# Designing a minibinder for a thermostable hemolysin

The target is a thermostable hemolysin from Sphingomonadaceae.

Target sequence: MKTDVREFVSHRFDEAHSATPYLDYPHWNTVSNGRAQPAAALGYREAAAGPLFLEAYLSRPIEGVVSEAFGRDVARSSIVEIGCLASLPSAALVKLWSQTATALASSHQIVVATLTRPLRSMFARLALPVVELADAKRELVHDPDAWGSYYDMDPVVCAGDIAAGIAALARFTDRAVRS

Starting binder: KRKLTKKEEKLFRKKLKEFLINKYDIKFDDLDDYFFLLLQDVLRDFLEESIKDSDLSEEEFKRFVNSFFVFA

All structures here are models, and whether a replacement helps, harms or preserves binding is computed, not measured.

## L to R at position 38, F to K at 68, V to K at 70

How do positive charges in the binder's helix 2, helix 3 and tail compare with the template, the best design so far?

Prediction: The mutant is inferior by the score and has no reliable pose. In the starting binder, L38 lies against target M122, R125 and L126, F68 against target P118, and V70 against target R12, F13, A16 and H17. These partly nonpolar, partly positive surfaces probably suit added positive charge poorly.

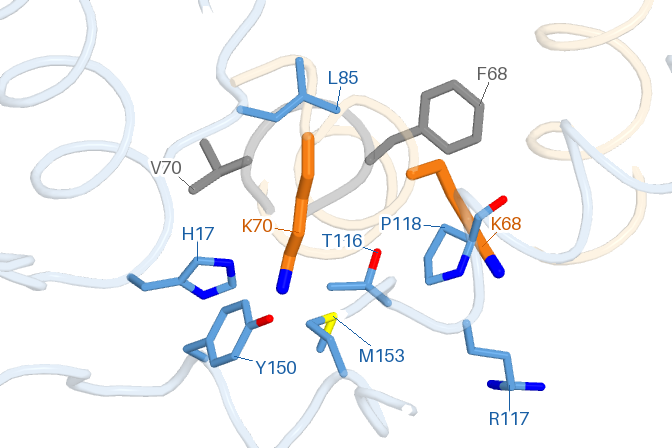
V to K at 70 and F to K at 68, overlaid on the template's pose near target H17 and P118, with old side chains gray, new ones orange and target residues blue. These views use one predicted model apiece and draw its polar contacts as dashes; the description keeps to bonds found in a majority of the models.

## F to M at position 69

What does a flexible side chain do in the tail?

Prediction: Binding is predicted to strengthen, and this mutant becomes the template. M69 keeps the backbone hydrogen bond to target S87 and the packing on P89, while trading contact with L88 for S87 and L93. Methionine may fit this surface more readily than a rigid ring.

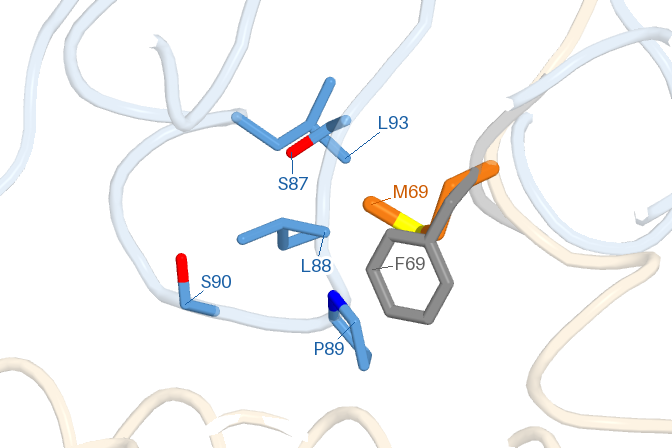
F to M at 69, beside target S87, P89 and L93.

## S to P at position 67

Can the end of helix 3 take a proline?

Prediction: The replacement is predicted to be severely damaging. Binder S67 touches target M153, whereas the mutant cannot be placed with confidence. Proline lacks a backbone NH and may distort the helix just before the tail.

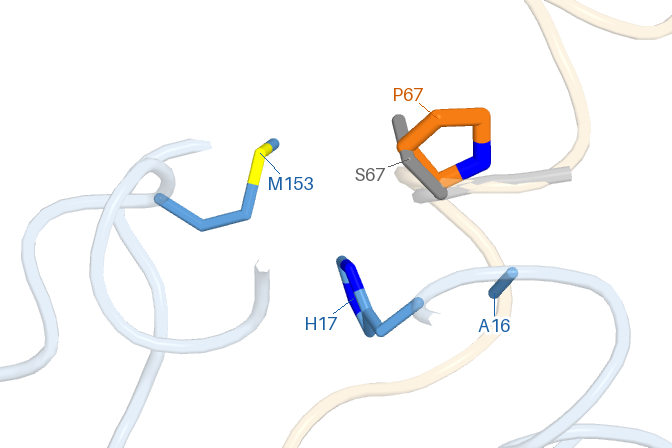
S to P at 67, near target A16, H17 and M153.

## K to Y at position 23, N to D at 66, F to S at 71

What follows from changing helix 1, helix 3 and the tail together?

Prediction: Predicted affinity is much higher, and all three replacements enter the template. Binder Y23 gives up lysine's salt bridge to target E15. D66, where asparagine touched E15, forms a salt bridge to target R12 and packs on A16, though E15's like charge remains close.

Binder S71 loses phenylalanine's extensive packing, including target L85, W97 and L119. It keeps the backbone hydrogen bonds to C84 and L85 and adds bonds to the backbone of T114 and T116. These polar contacts may outweigh the lost packing, but no replacement is tested alone.

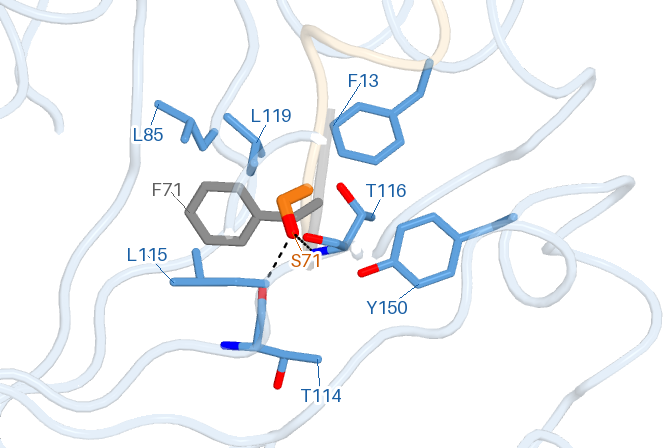
F to S at 71, among target L85, T114 and T116.

## I to V at position 26, R to A at 63, V to K at 65, S to Y at 71

How do replacements in the first loop, helix 3 and the tail fare?

Prediction: The mutant is far inferior by the score, with no dependable pose. In the template, I26 and V65 touch target P89, and R63 contacts target A16 and S18. Tyrosine at 71 cannot reproduce serine's compact hydrogen bonding, although phenylalanine fitted there earlier, so bulk alone is an incomplete explanation.

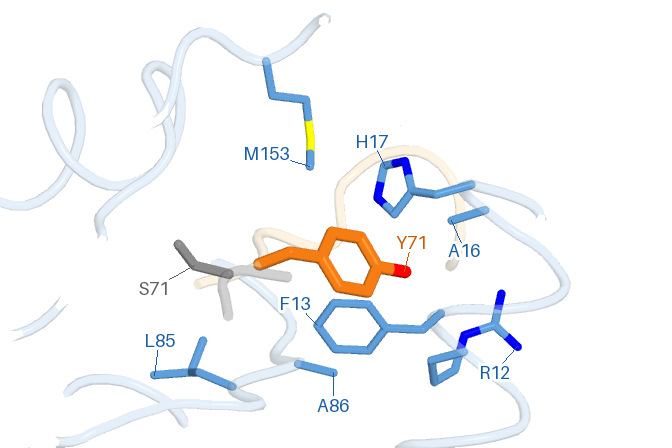
S to Y at 71, with target F13, H17 and L85.

## Y to F at position 24, I to V at 26, Y to H at 34, V to M at 70

Do changes to two tyrosines and two branched residues matter?

Prediction: This mutant is predicted to bind much more weakly. Binder V26 loses isoleucine's contact with target P89, M70 trades target A16 for H17, and S71 loses its bond to target T116. Yet F24 adds target L88, and H34 extends from target R175 to F172, A176 and S179. New contacts do not guarantee a better prediction.

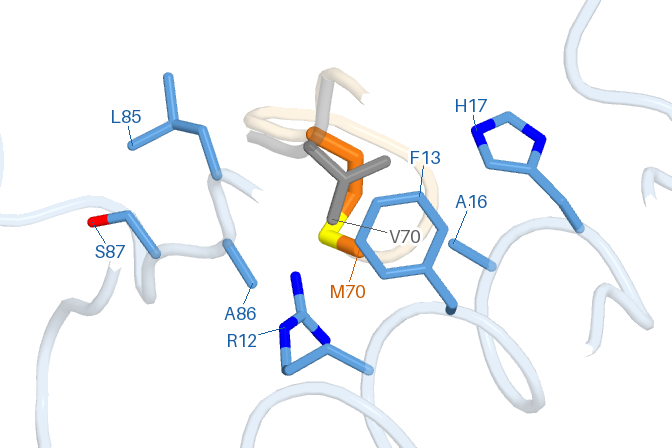
V to M at 70, beside target R12, F13 and H17.

## I to R at position 26, L to Y at 38, V to Q at 42, F to M at 68

What happens when nonpolar residues change in the first loop and helices 2 and 3?

Prediction: Predicted affinity is far lower. Binder R26 loses target P89. Y38 keeps target M122 and bonds to the backbone of P118, but leaves R125 and L126. Q42 only grazes the target where valine packed on S121 and M122. M68 retains target P118 but loses M122 and M153. Poorer coverage around M122 is a plausible cause.

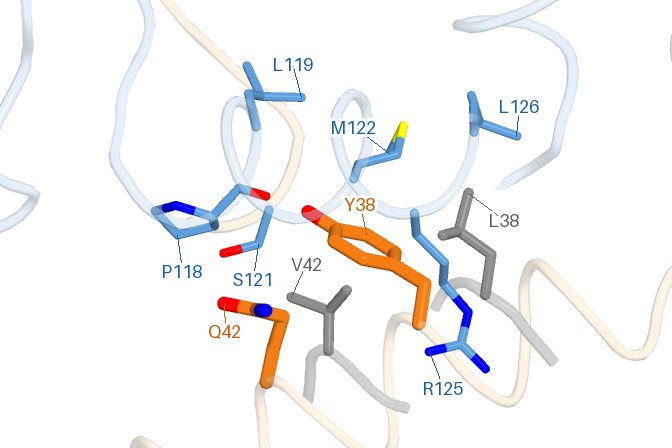
L to Y at 38 and V to Q at 42, facing target P118, S121 and M122.

## Y to W at position 34, F to H at 35, L to A at 38, R to M at 63

How does the binder respond to a reshaped helix 2 and an uncharged position 63?

Prediction: Binding is predicted to weaken sharply, and no trustworthy pose emerges. In the template, Y34 rests on target R175, and F35 covers target P89, S90, A91 and V94. Polar histidine at 35 and short alanine at 38 probably erode the nonpolar core, though the other replacements may contribute.

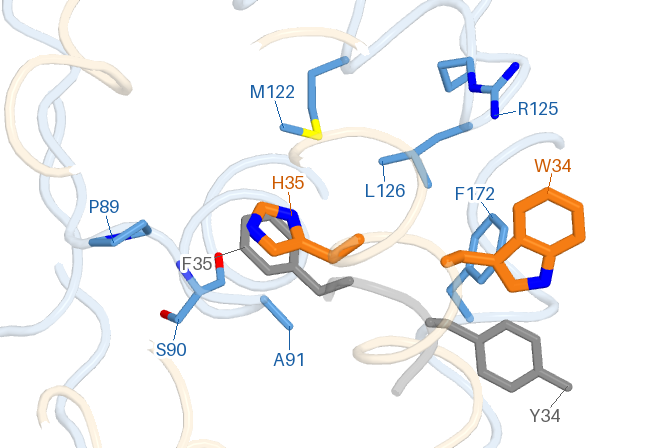
F to H at 35 and Y to W at 34, near target P89, A91 and F172.

## L to K at position 20, D to N at 25, V to L at 42, F to Y at 46

What comes of altered charge around helix 1 and larger residues in helix 2?

Prediction: The combination is predicted to be highly damaging, leaving the pose uncertain. Lysine replaces a nonpolar contact with target P89, and asparagine cannot keep the salt bridge to target R35. The larger residues might crowd target S121 and M122 (at 42) or R117 and P118 (at 46).

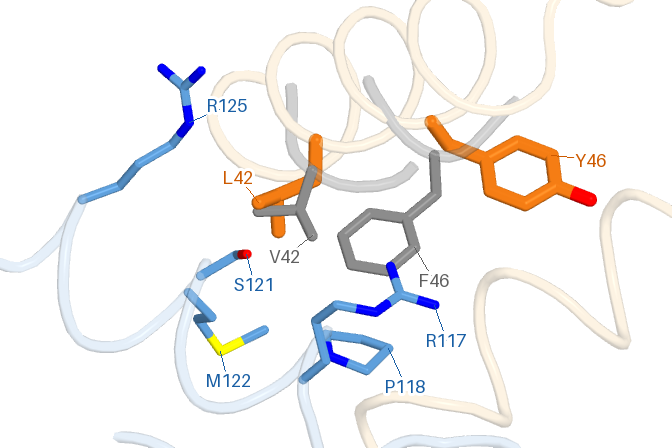
V to L at 42 and F to Y at 46, near target R117, P118 and M122.

## Y to F at position 24, L to Q at 39, F to Y at 46

What if helix 1 loses a hydroxyl while helix 2 grows more polar?

Prediction: By the score, the mutant is greatly inferior, and it lacks a convincing pose. Template Y24 touches target P89 and F46 touches target R117 and P118, while L39 only brushes target P89 and M122. Glutamine might disturb the binder's own packing, but the contacts do not settle the cause.

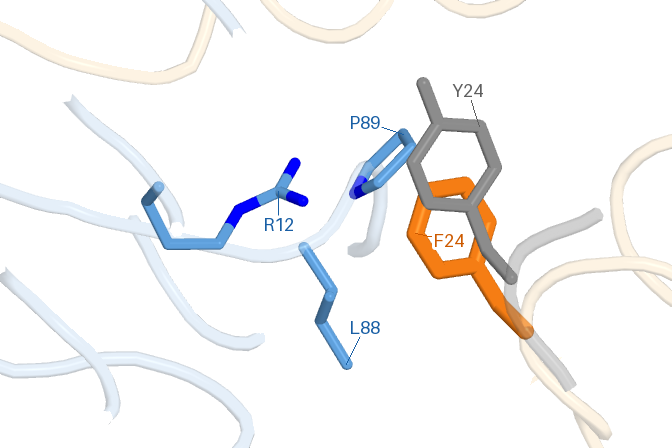
Y to F at 24, beside target R12, L88 and P89.

## D to M at position 25, D to E at 41, E to D at 49, V to I at 65

How do changes to three acidic residues and a helix 3 valine fare?

Prediction: Much weaker binding is predicted. Binder E41 keeps the salt bridge to target R125, and I65 still touches target P89. However, M25 loses the bridge to target R35, and the shorter D49 loses the one to target R117, which may explain part of the decline.

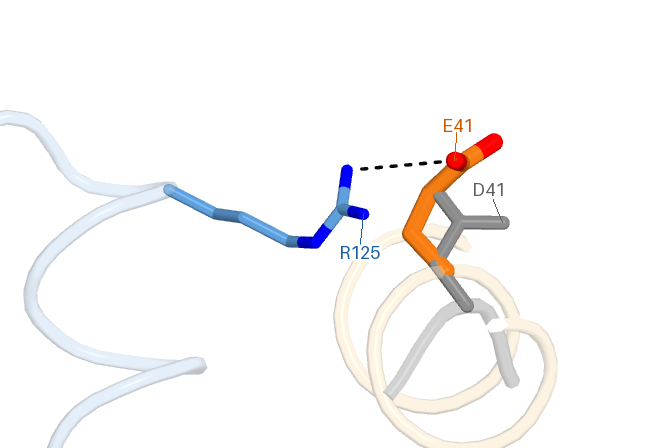
D to E at 41, next to target R125.

## D to E at position 32, F to L at 35, F to M at 68

What do a longer acid and two fewer rings do in helices 2 and 3?

Prediction: Predicted affinity is lower. Binder E32 adds a hydrogen bond to the backbone of target A91, but L35 keeps only A91 and V94, losing P89 and S90. M68 again touches only target P118, and L38 loses target M122. Leucine seems to cover this patch less fully than phenylalanine.

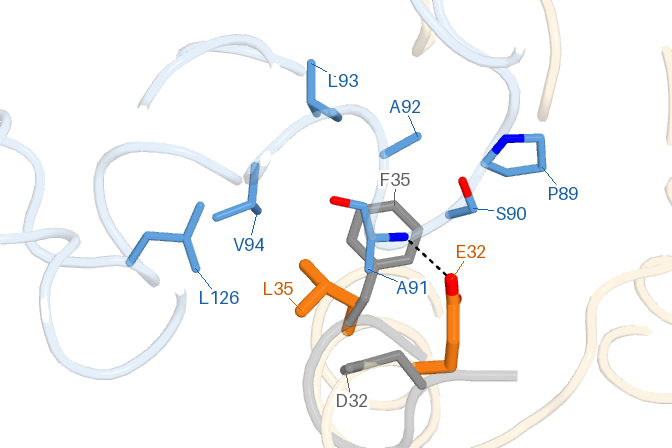
F to L at 35 and D to E at 32, near target P89, A91 and V94.

## D to K at position 33

Does a single charge reversal in helix 2 matter?

Prediction: It is predicted to weaken binding. Neither side chain contacts the target steadily. Elsewhere, binder D32 loses target A91 and R63 loses target A16, while Y24 and L31 gain contacts. These shifts offer no clear explanation.

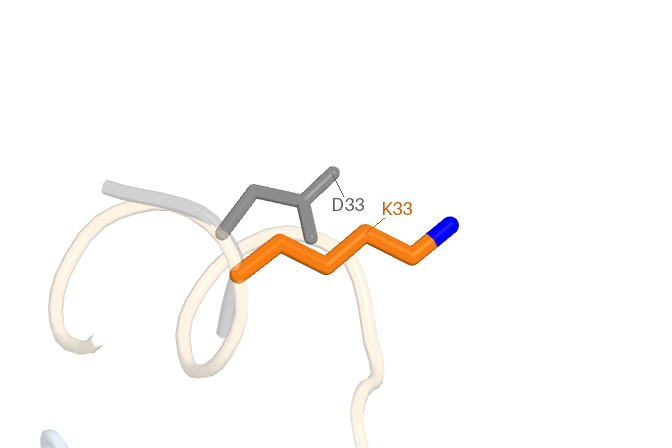
D to K at 33, with no target residue close enough to draw.

## D to G at position 25

What happens when the first loop loses a side chain?

Prediction: The mutant is inferior by the score. Glycine removes the salt bridge to target R35 and may loosen the loop. Binder Y23 gains a hydrogen bond to target E15, but that apparently does not compensate.

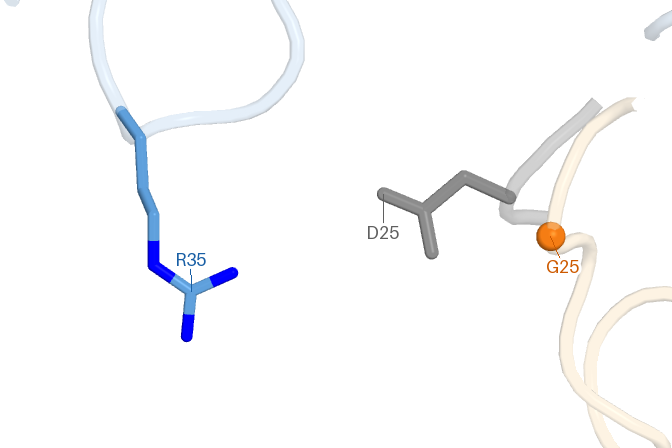
D to G at 25, near target R35.

## Y to L at position 24, V to I at 42, M to I at 69

Can other nonpolar shapes serve in helix 1, helix 2 and the tail?

Prediction: Predicted affinity is much lower, with no reliable placement. Template Y24 touches target P89, V42 touches target S121 and M122, and M69 fits against target S87, L88, P89 and L93. All three replacements are nonpolar, so shape probably matters as well.

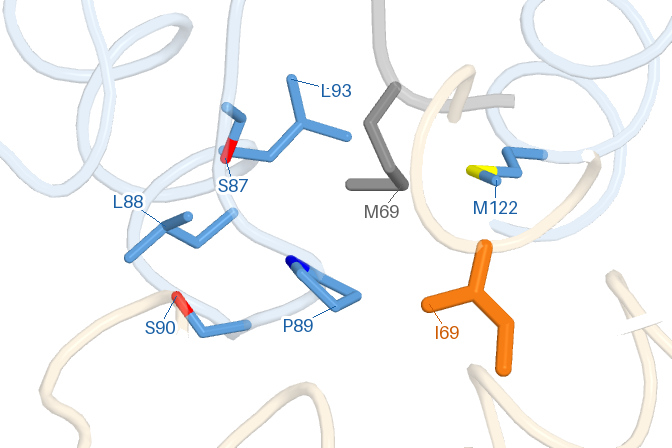
M to I at 69, overlaid on the template's pose near target S87, P89 and L93.

## L to R at position 38, V to R at 42, R to D at 63, M to R at 69

What do arginines in helix 2 and the tail do alongside an acid in helix 3?

Prediction: The set is predicted to be severely damaging, and the pose is unresolved. Arginines replace side chains that pack on target M122, L126 and L93, where burying charge is probably costly. Aspartate at 63 also removes the long side chain that contacts target A16 and S18.

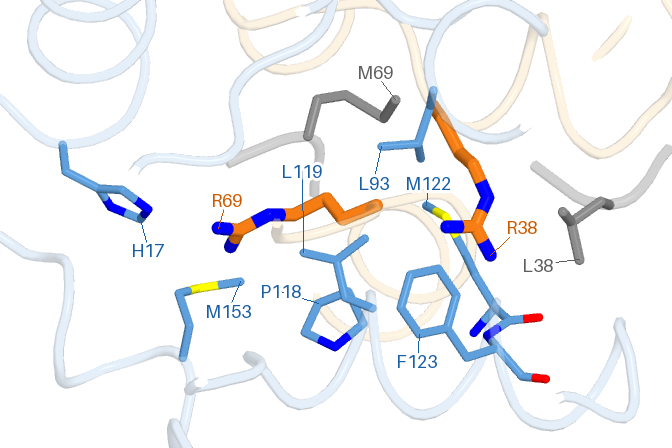
M to R at 69 and L to R at 38, overlaid on the template's pose near target L93 and M122.

## L to I at position 20, Y to F at 24, E to K at 49

How do two conservative replacements in helix 1 combine with a charge reversal in helix 2?

Prediction: The mutant is predicted to bind far more weakly and finds no dependable pose. Template L20 and Y24 both touch target P89, and K49 would turn a salt bridge with target R117 into repulsion. Every mutant with F24 fares poorly, but none isolates it.

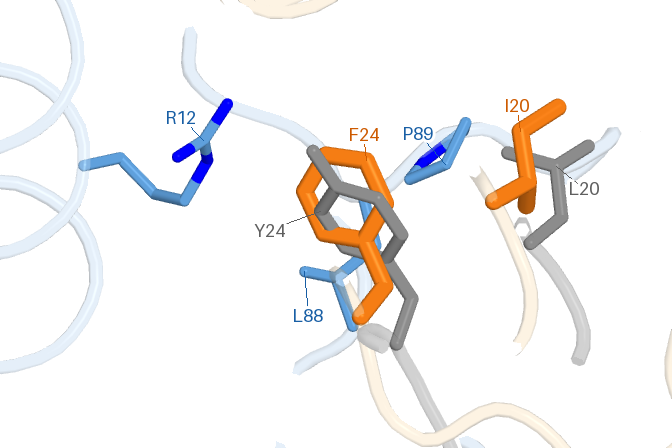
Y to F at 24 and L to I at 20, near target L88 and P89.

## D to E at position 30, D to K at 33, F to N at 46, F to A at 68

What results from changing two acids in helix 2 and two rings in helices 2 and 3?

Prediction: The mutant is predicted to bind more tightly and becomes the template. Binder E30 and K33, like the aspartates before them, make no steady target contact. N46 trades packing on target R117 and P118 for a hydrogen bond to R117, and A68 keeps only P118. Binder Y24 gains a hydrogen bond to target R12, while the salt bridges from D25 and E49 disappear.

K33 alone is unfavorable, so the gain probably arises from the other replacements or their combination. The result also shows that neither a ring at 68 nor those two bridges is indispensable.

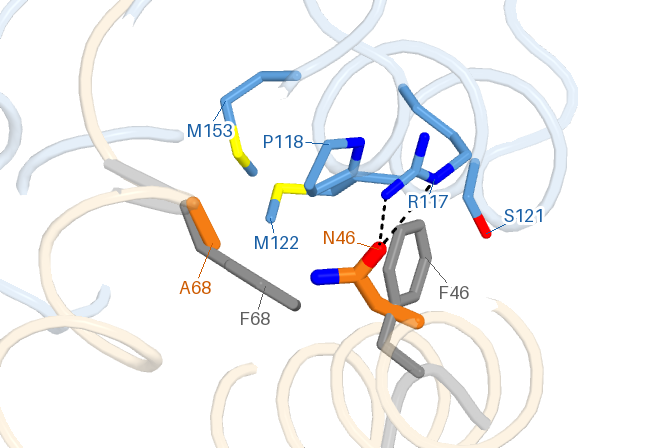
F to N at 46 and F to A at 68, beside target R117 and P118.

## The best design

This last template is the best overall and is far superior to the starting binder by the score. It carries Y23, E30, K33, N46, D66, A68, M69 and S71, and its interface is modelled with confidence.

Final binder: KRKLTKKEEKLFRKKLKEFLINYYDIKFDELDKYFFLLLQDVLRDNLEESIKDSDLSEEEFKRFVDSAMVSA

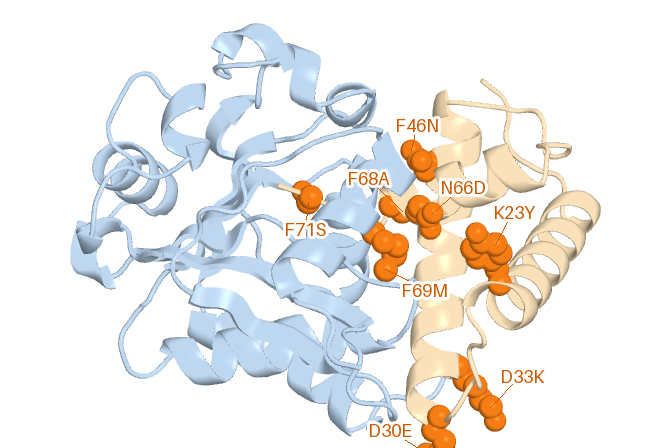
The final complex, with the target pale blue, the binder pale orange and side chains that differ from the start as orange spheres.

## What this target wants from a binder

The predictions favor a nonpolar core, with aromatic F35 over target P89 to V94 and aliphatic L38 and V42 around target M122. Binder L20, Y24 and V65 surround target P89. In the tail, they favor flexible M69 against target L93, compact V70 by target F13, and small, polar S71 bonding to the target backbone at C84, L85, T114 and T116.

Around this core, the favored design pairs target arginines with acidic or polar binder residues: D66 with R12, D41 and D45 with R125, and N46 with R117. It also keeps binder R63 by target A16 and has room for alanine at 68.

The predictions disfavor proline at 67 and glycine at 25, along with combinations that put positive charge at 38, 42, 69 or 70, remove phenylalanine at 35, or enlarge 42. Most of these preferences come from grouped replacements, so they are less certain for any single position.